# Side-chain changes in a minibinder against an ArsR family transcriptional regulator

The target, an ArsR family transcriptional regulator: MTTTRARPALPLTDLAACCSPPPGRVLDPAEADRLAGVLKALAEPNRLRLVSMIAANAVGGATCVCDLIEPLGLSQPTVSHHLKVLTDAGLLTREQRGKWAYFSLIPGALAAVAAAITPAGVPE

The starting design, a 68-residue minibinder: GPEAEEMQYKFNKFDNYVFNIDDISPEEGAEMKALLEELKPMMDEETVQLYRDLLAEADAYVAAEAAA

The predicted pose of the binder on its target:
Amino acid sequence: MTTTRARPALPLTDLAACCSPPPGRVLDPAEADRLAGVLKALAEPNRLRLVSMIAANAVGGATCVCDLIEPLGLSQPTVSHHLKVLTDAGLLTREQRGKWAYFSLIPGALAAVAAAITPAGVPE
Amino acid sequence: GPEAEEMQYKFNKFDNYVFNIDDISPEEGAEMKALLEELKPMMDEETVQLYRDLLAEADAYVAAEAAA
Repeated sequence: MTTTRARPALPLTDLAACCSPPPGRVLDPAEADRLAGVLKALAEPNRLRLVSMIAANAVGGATCVCDLIEPLGLSQPTVSHHLKVLTDAGLLTREQRGKWAYFSLIPGALAAVAAAITPAGVPE
Repeated sequence: GPEAEEMQYKFNKFDNYVFNIDDISPEEGAEMKALLEELKPMMDEETVQLYRDLLAEADAYVAAEAAA
């Protein structure tokens, strides 16, 4: 009997390959599931704000979670939950630095999402 | 104050376990559960339930792996 893992990890790096098809090709169920999962991770106002704040700090490097709490007006557990959703979706990396965690955007991840939602051949 | 700093330390420790949930030992899992009970007063009920679901999913995975 094969044991099924409860928490599969889906690498975001495959998103552009799966989800930017040439004109005339449609998404299959697995591709749609992957894209939907990433879009669900972004479909929340506080998570969009977190992405925006972390992106704005990109020149300064990684962003400490301690700098993300006060501007949102949310509790630290709530902010940390949102960051976990984004991290599990493949949008952020996390590094523990002493007492605090630091977050960065994964290079190319947002571009892959944007490409995946822009169907080929659709007029501007 | 010192009480707030202690709760902050405990939450940071709990949160590090959460982000590494796939790699925690049974002893660390037990510590996570104890920390959650201590940290509940700083969380709303929805947030507590999200963490309980995470821990239950982790327990089910460990049990399934041991049965294999």

## The site

The site comprised a target helix bearing Gln76, Pro77, Ser80, His81, Leu83, Lys84 and Thr87, and neighbouring strands bearing Arg94, Trp100 and Phe103. From the binder's first helix, Gln8 and Asn12 hydrogen-bonded to Gln76, Asp15 to Ser80, and Asn16 to Arg94, while Phe11, Val18 and Phe19 supplied nonpolar contacts. A binder loop and its third helix met Pro77 and His81.

All structures and outcomes described here were computed, and none was measured in the laboratory. Each mutant was compared with its parent, the best design up to that point.

## F11R+F19E

Together, F11R+F19E were predicted to be severely damaging. In the parent, Phe11 lay against target Gln76, Pro77 and Ser80, and Phe19 sat between helix and strands, among target Leu83, Lys84, Thr87, Arg94 and Phe103. The mutant could not be placed reliably. Charged groups probably made poor substitutes for the rings, although the two effects could not be separated.

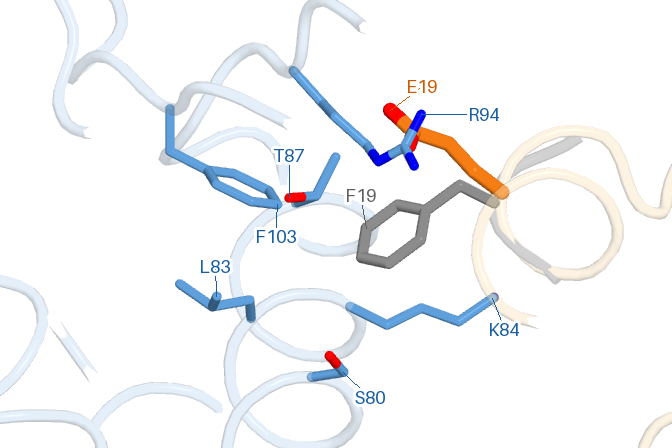
F19E overlaid on the parent's pose near target Leu83, Arg94 and Phe103, with the old side chain gray, the new one orange and target residues blue. In every panel, a dashed line is a polar contact in that particular model; the text counts only contacts that most of the models share.

## N16M+F19R

By the model, N16M+F19R made the design far less likely to bind. No dependable complex emerged. Methionine lacks the amide with which binder Asn16 bonded to target Arg94, and arginine at 19 would bring positive charge towards target Lys84 and Arg94. Either could have contributed.

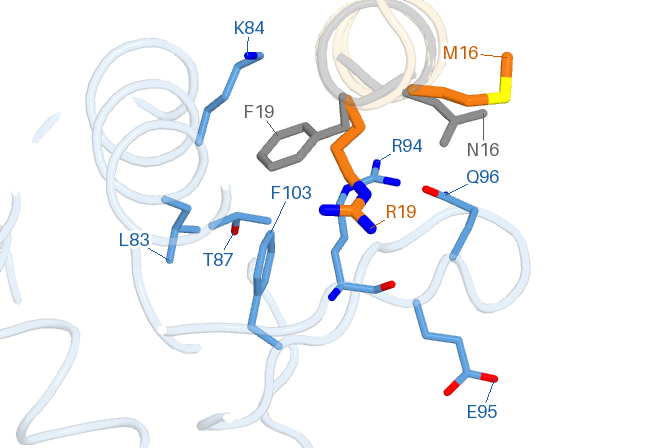
N16M+F19R overlaid on the parent's pose, with target Lys84, Arg94 and Gln96.

## L50A

The modelled interaction got stronger with L50A. Leu50, in the binder's third helix, had rested on target His81, and alanine kept that contact. Nearby, binder Thr47 gained packing against target Pro77 and a hydrogen bond to Thr78, suggesting that the smaller side chain let the helix settle closer. This mutant became the parent.

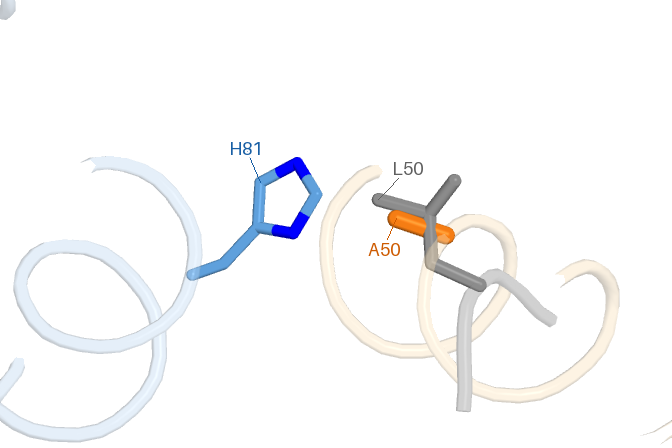
L50A beside target His81.

## F19E+I24Y

The pair F19E+I24Y was expected to hurt greatly. Binder Ile24, in a loop, had made no consistent contact with the target, whereas Phe19 was surrounded by it. The mutant's position was uncertain, but putting a carboxylate, which is costly to strip of water, in place of the ring seemed the likelier cause.

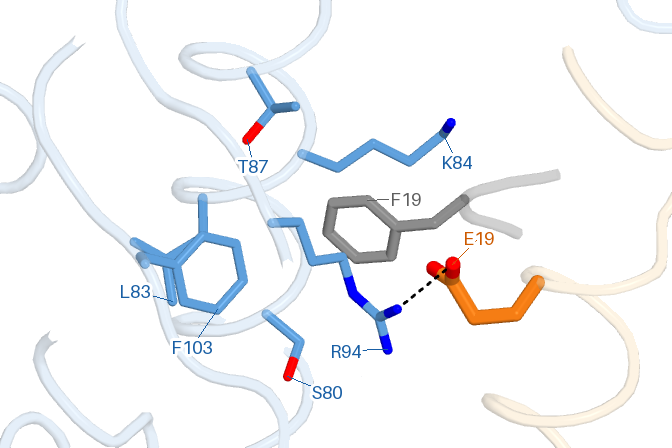
F19E with target Leu83, Lys84 and Arg94.

## F19Y

With F19Y alone, the modelled interaction became much weaker. Tyrosine still touched target Lys84, Thr87, Arg94 and Phe103, and added a hydrogen bond to the Lys84 backbone, but it lost Leu83. The binder shifted, and its Asp15 no longer bonded to target Ser80. In this parent, accommodating the hydroxyl apparently cost more than was gained, even with a new contact between binder Gln8 and target Lys99.

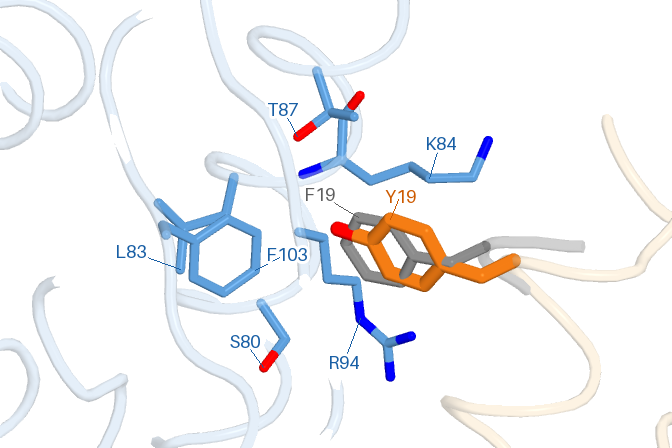
F19Y with target Ser80, Leu83 and Lys84.

## F19A

F19A was predicted to be highly damaging. Of the ring's target neighbours, alanine reached only Arg94. Again the binder moved and its Asp15 lost the bond to target Ser80, which suggested that the ring both filled the pocket and held the first helix in register.

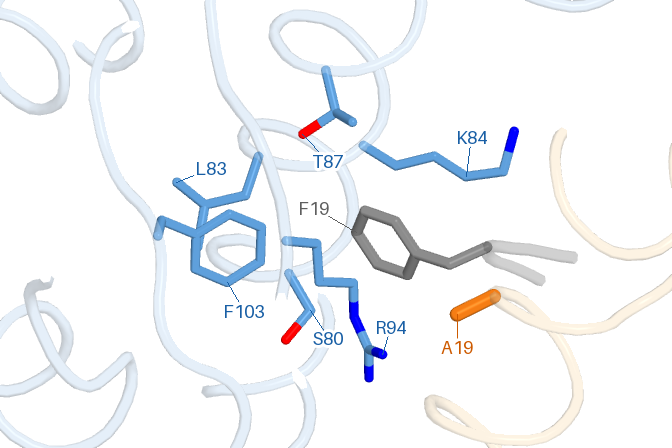
F19A with target Ser80, Arg94 and Phe103.

## Q8Y+F19I

The Q8Y+F19I mutant was much less likely to bind, according to the model. It gave no trustworthy arrangement from which to read contacts. Tyrosine removed the Gln8 amide that had bonded to target Gln76, and branched isoleucine may have been unable to fill the space of a flat ring at 19. Neither change could be blamed alone.

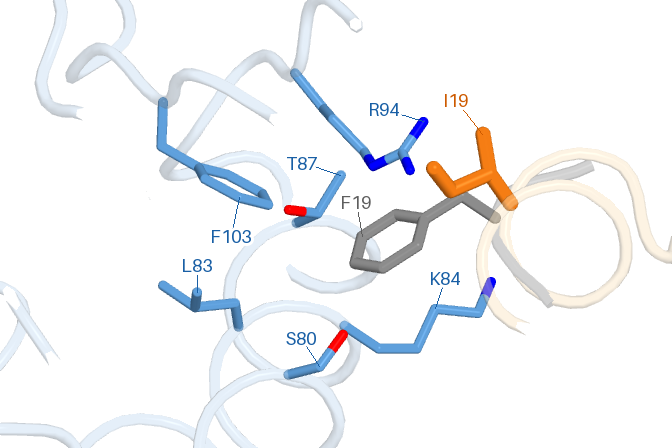
F19I overlaid on the parent's pose, with target Leu83, Thr87 and Phe103.

## F11T+F19Y

F11T+F19Y was predicted to be tolerated, with about the same outcome as the parent, which was retained. Binder Thr11 touched target Gln76 and Pro77 but not Ser80, and Tyr19 touched Lys84, Thr87 and Arg94 but not Leu83 or Phe103.

Elsewhere, binder Glu46 gained a salt bridge to target Arg47 and a hydrogen bond to His81, and binder Met42 met target Ser75. Binder Asp15 lost a salt bridge to target Arg94, and binder Thr47 left Pro77 and Thr78. Since F19Y alone had fared so poorly, the smaller residue at 11 probably allowed a compensating rearrangement.

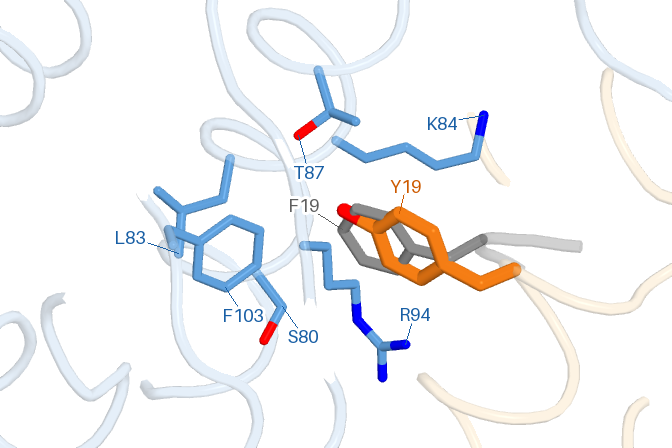
F19Y with target Lys84, Thr87 and Arg94.

## F19N+V62I

Combining the changes F19N+V62I was expected to hurt badly. Val62, in the binder's third helix, had only grazed target Thr4, and isoleucine is a similar residue. With no reliable complex to inspect, suspicion fell mainly on asparagine, a short, polar replacement for the ring beside target Leu83 and Phe103.

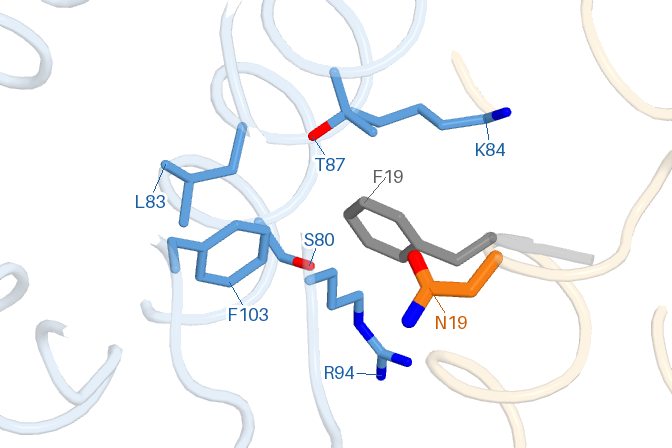
F19N overlaid on the parent's pose, with target Leu83 and Phe103.

## F11Y

F11Y greatly weakened the modelled interaction. Tyrosine kept the contact with target Pro77 but lost Gln76 and Ser80, and the adjacent binder Asn12 lost its hydrogen bond to the backbone of target Lys99. There may have been too little room against the target helix for a ring lengthened by a hydroxyl.

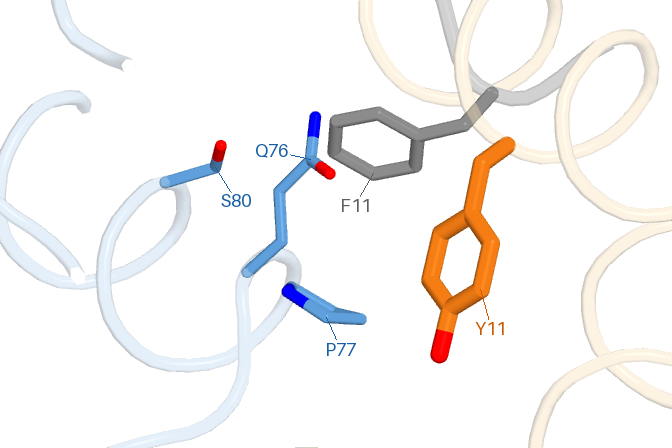
F11Y with target Gln76, Pro77 and Ser80.

## F11K+A58Y

For F11K+A58Y, the model made binding far less likely. No clear binding mode was found. Lysine put a charge where Phe11 had covered target Gln76, Pro77 and Ser80, while tyrosine added bulk at a third-helix position that had just brushed target Arg5. Which mattered more remained open.

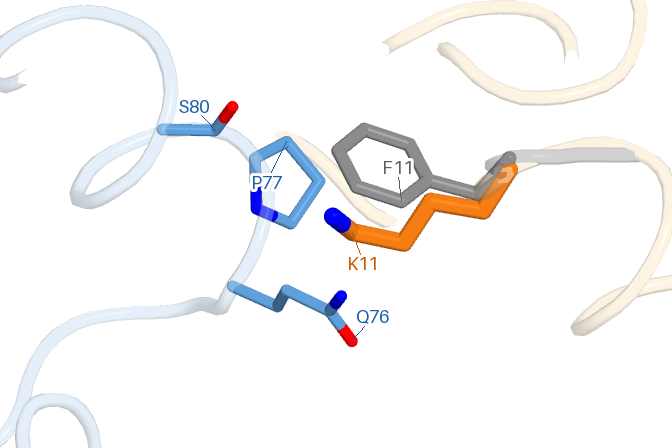
F11K overlaid on the parent's pose, with target Gln76, Pro77 and Ser80.

## V18W

The single change V18W was predicted to be very damaging. Binder Val18 had lain against target Lys84 and hydrogen-bonded to it through its own backbone. The mutant had no well-defined placement, perhaps because the large indole could not fit where compact valine had been.

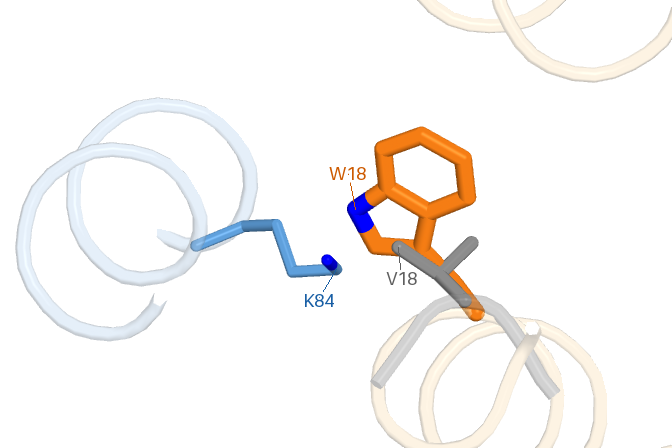
V18W beside target Lys84.

## F11A+M42H

Together, F11A+M42H were predicted to be advantageous. Binder Ala11 touched only target Gln76. In the binder loop, Met42 had leaned on target Pro77, whereas His42 made a backbone hydrogen bond to target Ser75.

Binder Asp15 exchanged its salt bridge with target Arg94 for a hydrogen bond to Gln76. Binder Thr47 moved from target Pro77 and Thr78 to His81, and binder Tyr51 gained packing on Pro77. Removing bulk around the proline may have let the binder reseat, but neither change was tested alone. Both joined L50A in the new parent.

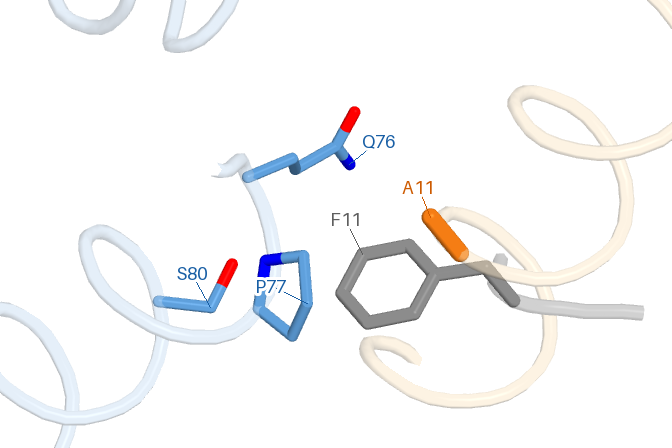
F11A with target Gln76, Pro77 and Ser80.

## F19L

The modelled interaction grew far weaker with F19L. Leucine retained only target Arg94, and the recently gained contacts of binder Asp15 with Gln76 and Tyr51 with Pro77 disappeared. Binder Glu57 reached target Arg5, but binder Glu46 came near the like charge of target Glu44. Hydrophobicity without the ring's shape and reach appeared insufficient.

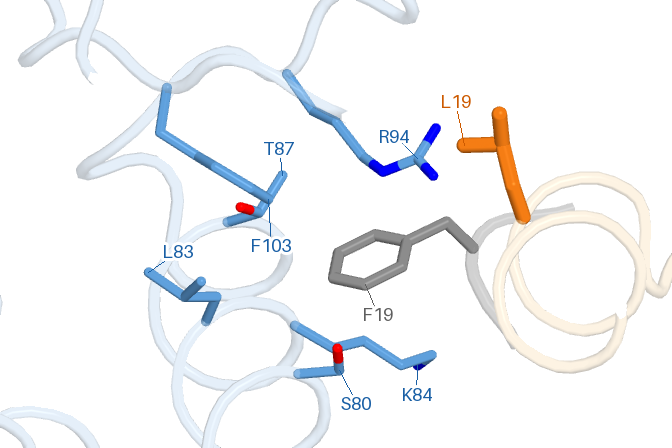
F19L with target Leu83, Arg94 and Phe103.

## V18D

V18D was expected to hurt severely. Although aspartate might in principle have paired with target Lys84, no convincing complex formed. Valine had probably served as a nonpolar surface for the lysine's hydrocarbon chain, a role for which a short, strongly hydrated side chain is ill suited.

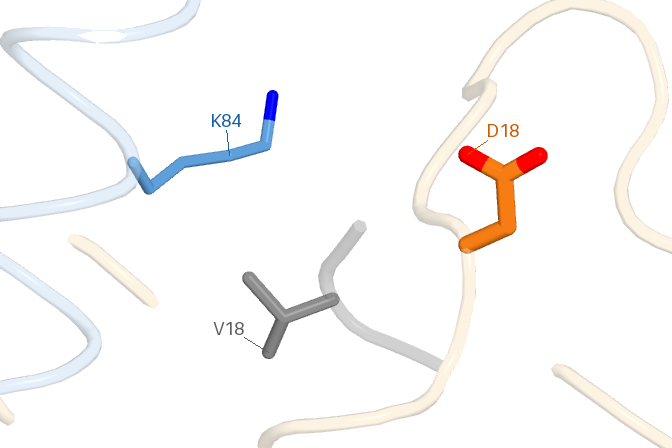
V18D overlaid on the parent's pose beside target Lys84.

## I21S+L39R

By the model, I21S+L39R left the design much less likely to bind. In the parent, loop residue Ile21 had only skimmed target Lys84, as second-helix Leu39 had target Pro77. Such marginal contacts did not explain why the mutant could not be placed with confidence. The polar replacements may have disturbed the binder's own packing.

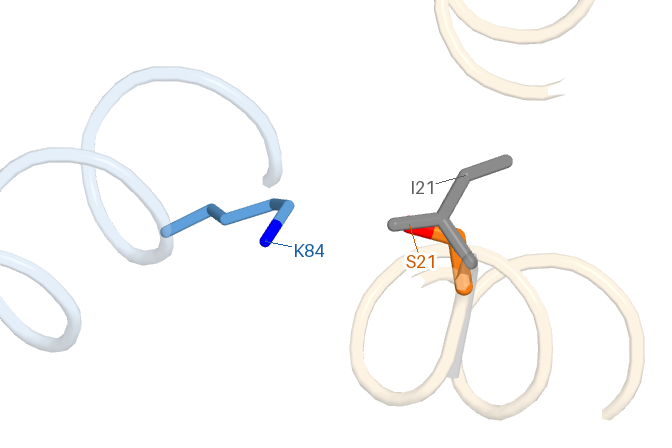
I21S beside target Lys84.

## A11Q

A11Q left the modelled interaction essentially unchanged. Glutamine kept alanine's contact with target Gln76 and extended to Pro77. A flexible, uncharged side chain thus seemed to fit, but the added contact brought no evident benefit, and the parent kept alanine.

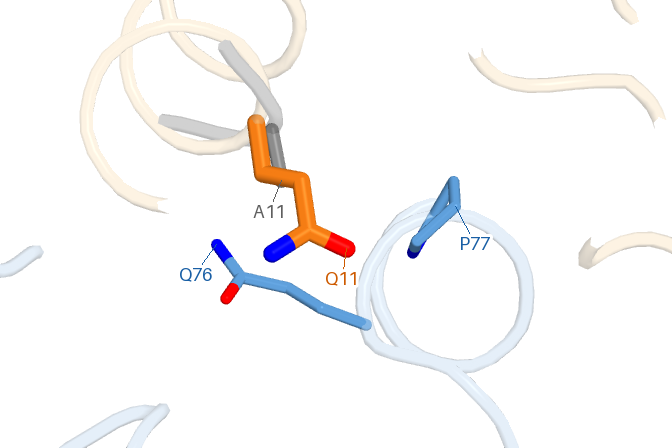
A11Q with target Gln76 and Pro77.

## The resulting design

The best design carried F11A+M42H+L50A. Its interface was predicted with confidence, and by the model it was far more likely to bind than the starting design.

Its sequence: GPEAEEMQYKANKFDNYVFNIDDISPEEGAEMKALLEELKPHMDEETVQAYRDLLAEADAYVAAEAAA

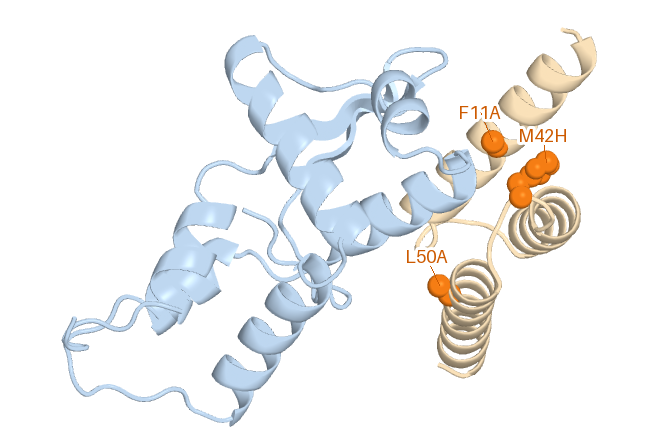
The final complex, with the target pale blue, the binder pale orange and the side chains changed by F11A+M42H+L50A as orange spheres.

## What the target wants from a binder

Above all, the predictions favored phenylalanine at binder position 19, among target Leu83, Lys84, Thr87, Arg94 and Phe103, with compact, nonpolar valine at 18 against Lys84. The favored design also kept a polar face on the first helix, bonding Gln8, Asn12 and Asp15 to target Gln76, Asp15 to Ser80, and Asn16 to Arg94. Binder Met43, Thr47 and Tyr51 covered target Pro77 and His81, although these roles were not tested individually.

Near that part of the target helix, the predictions favored small side chains: alanine at binder position 50, and alanine at 11 together with histidine at 42, though glutamine served about as well at 11. They disfavored tyrosine at 11, tryptophan or aspartate at 18, and every replacement tried for Phe19, except tyrosine accompanied by Thr11. On the less direct evidence of paired changes, they also argued against positive charge at 11 and against making both Ile21 and Leu39 polar.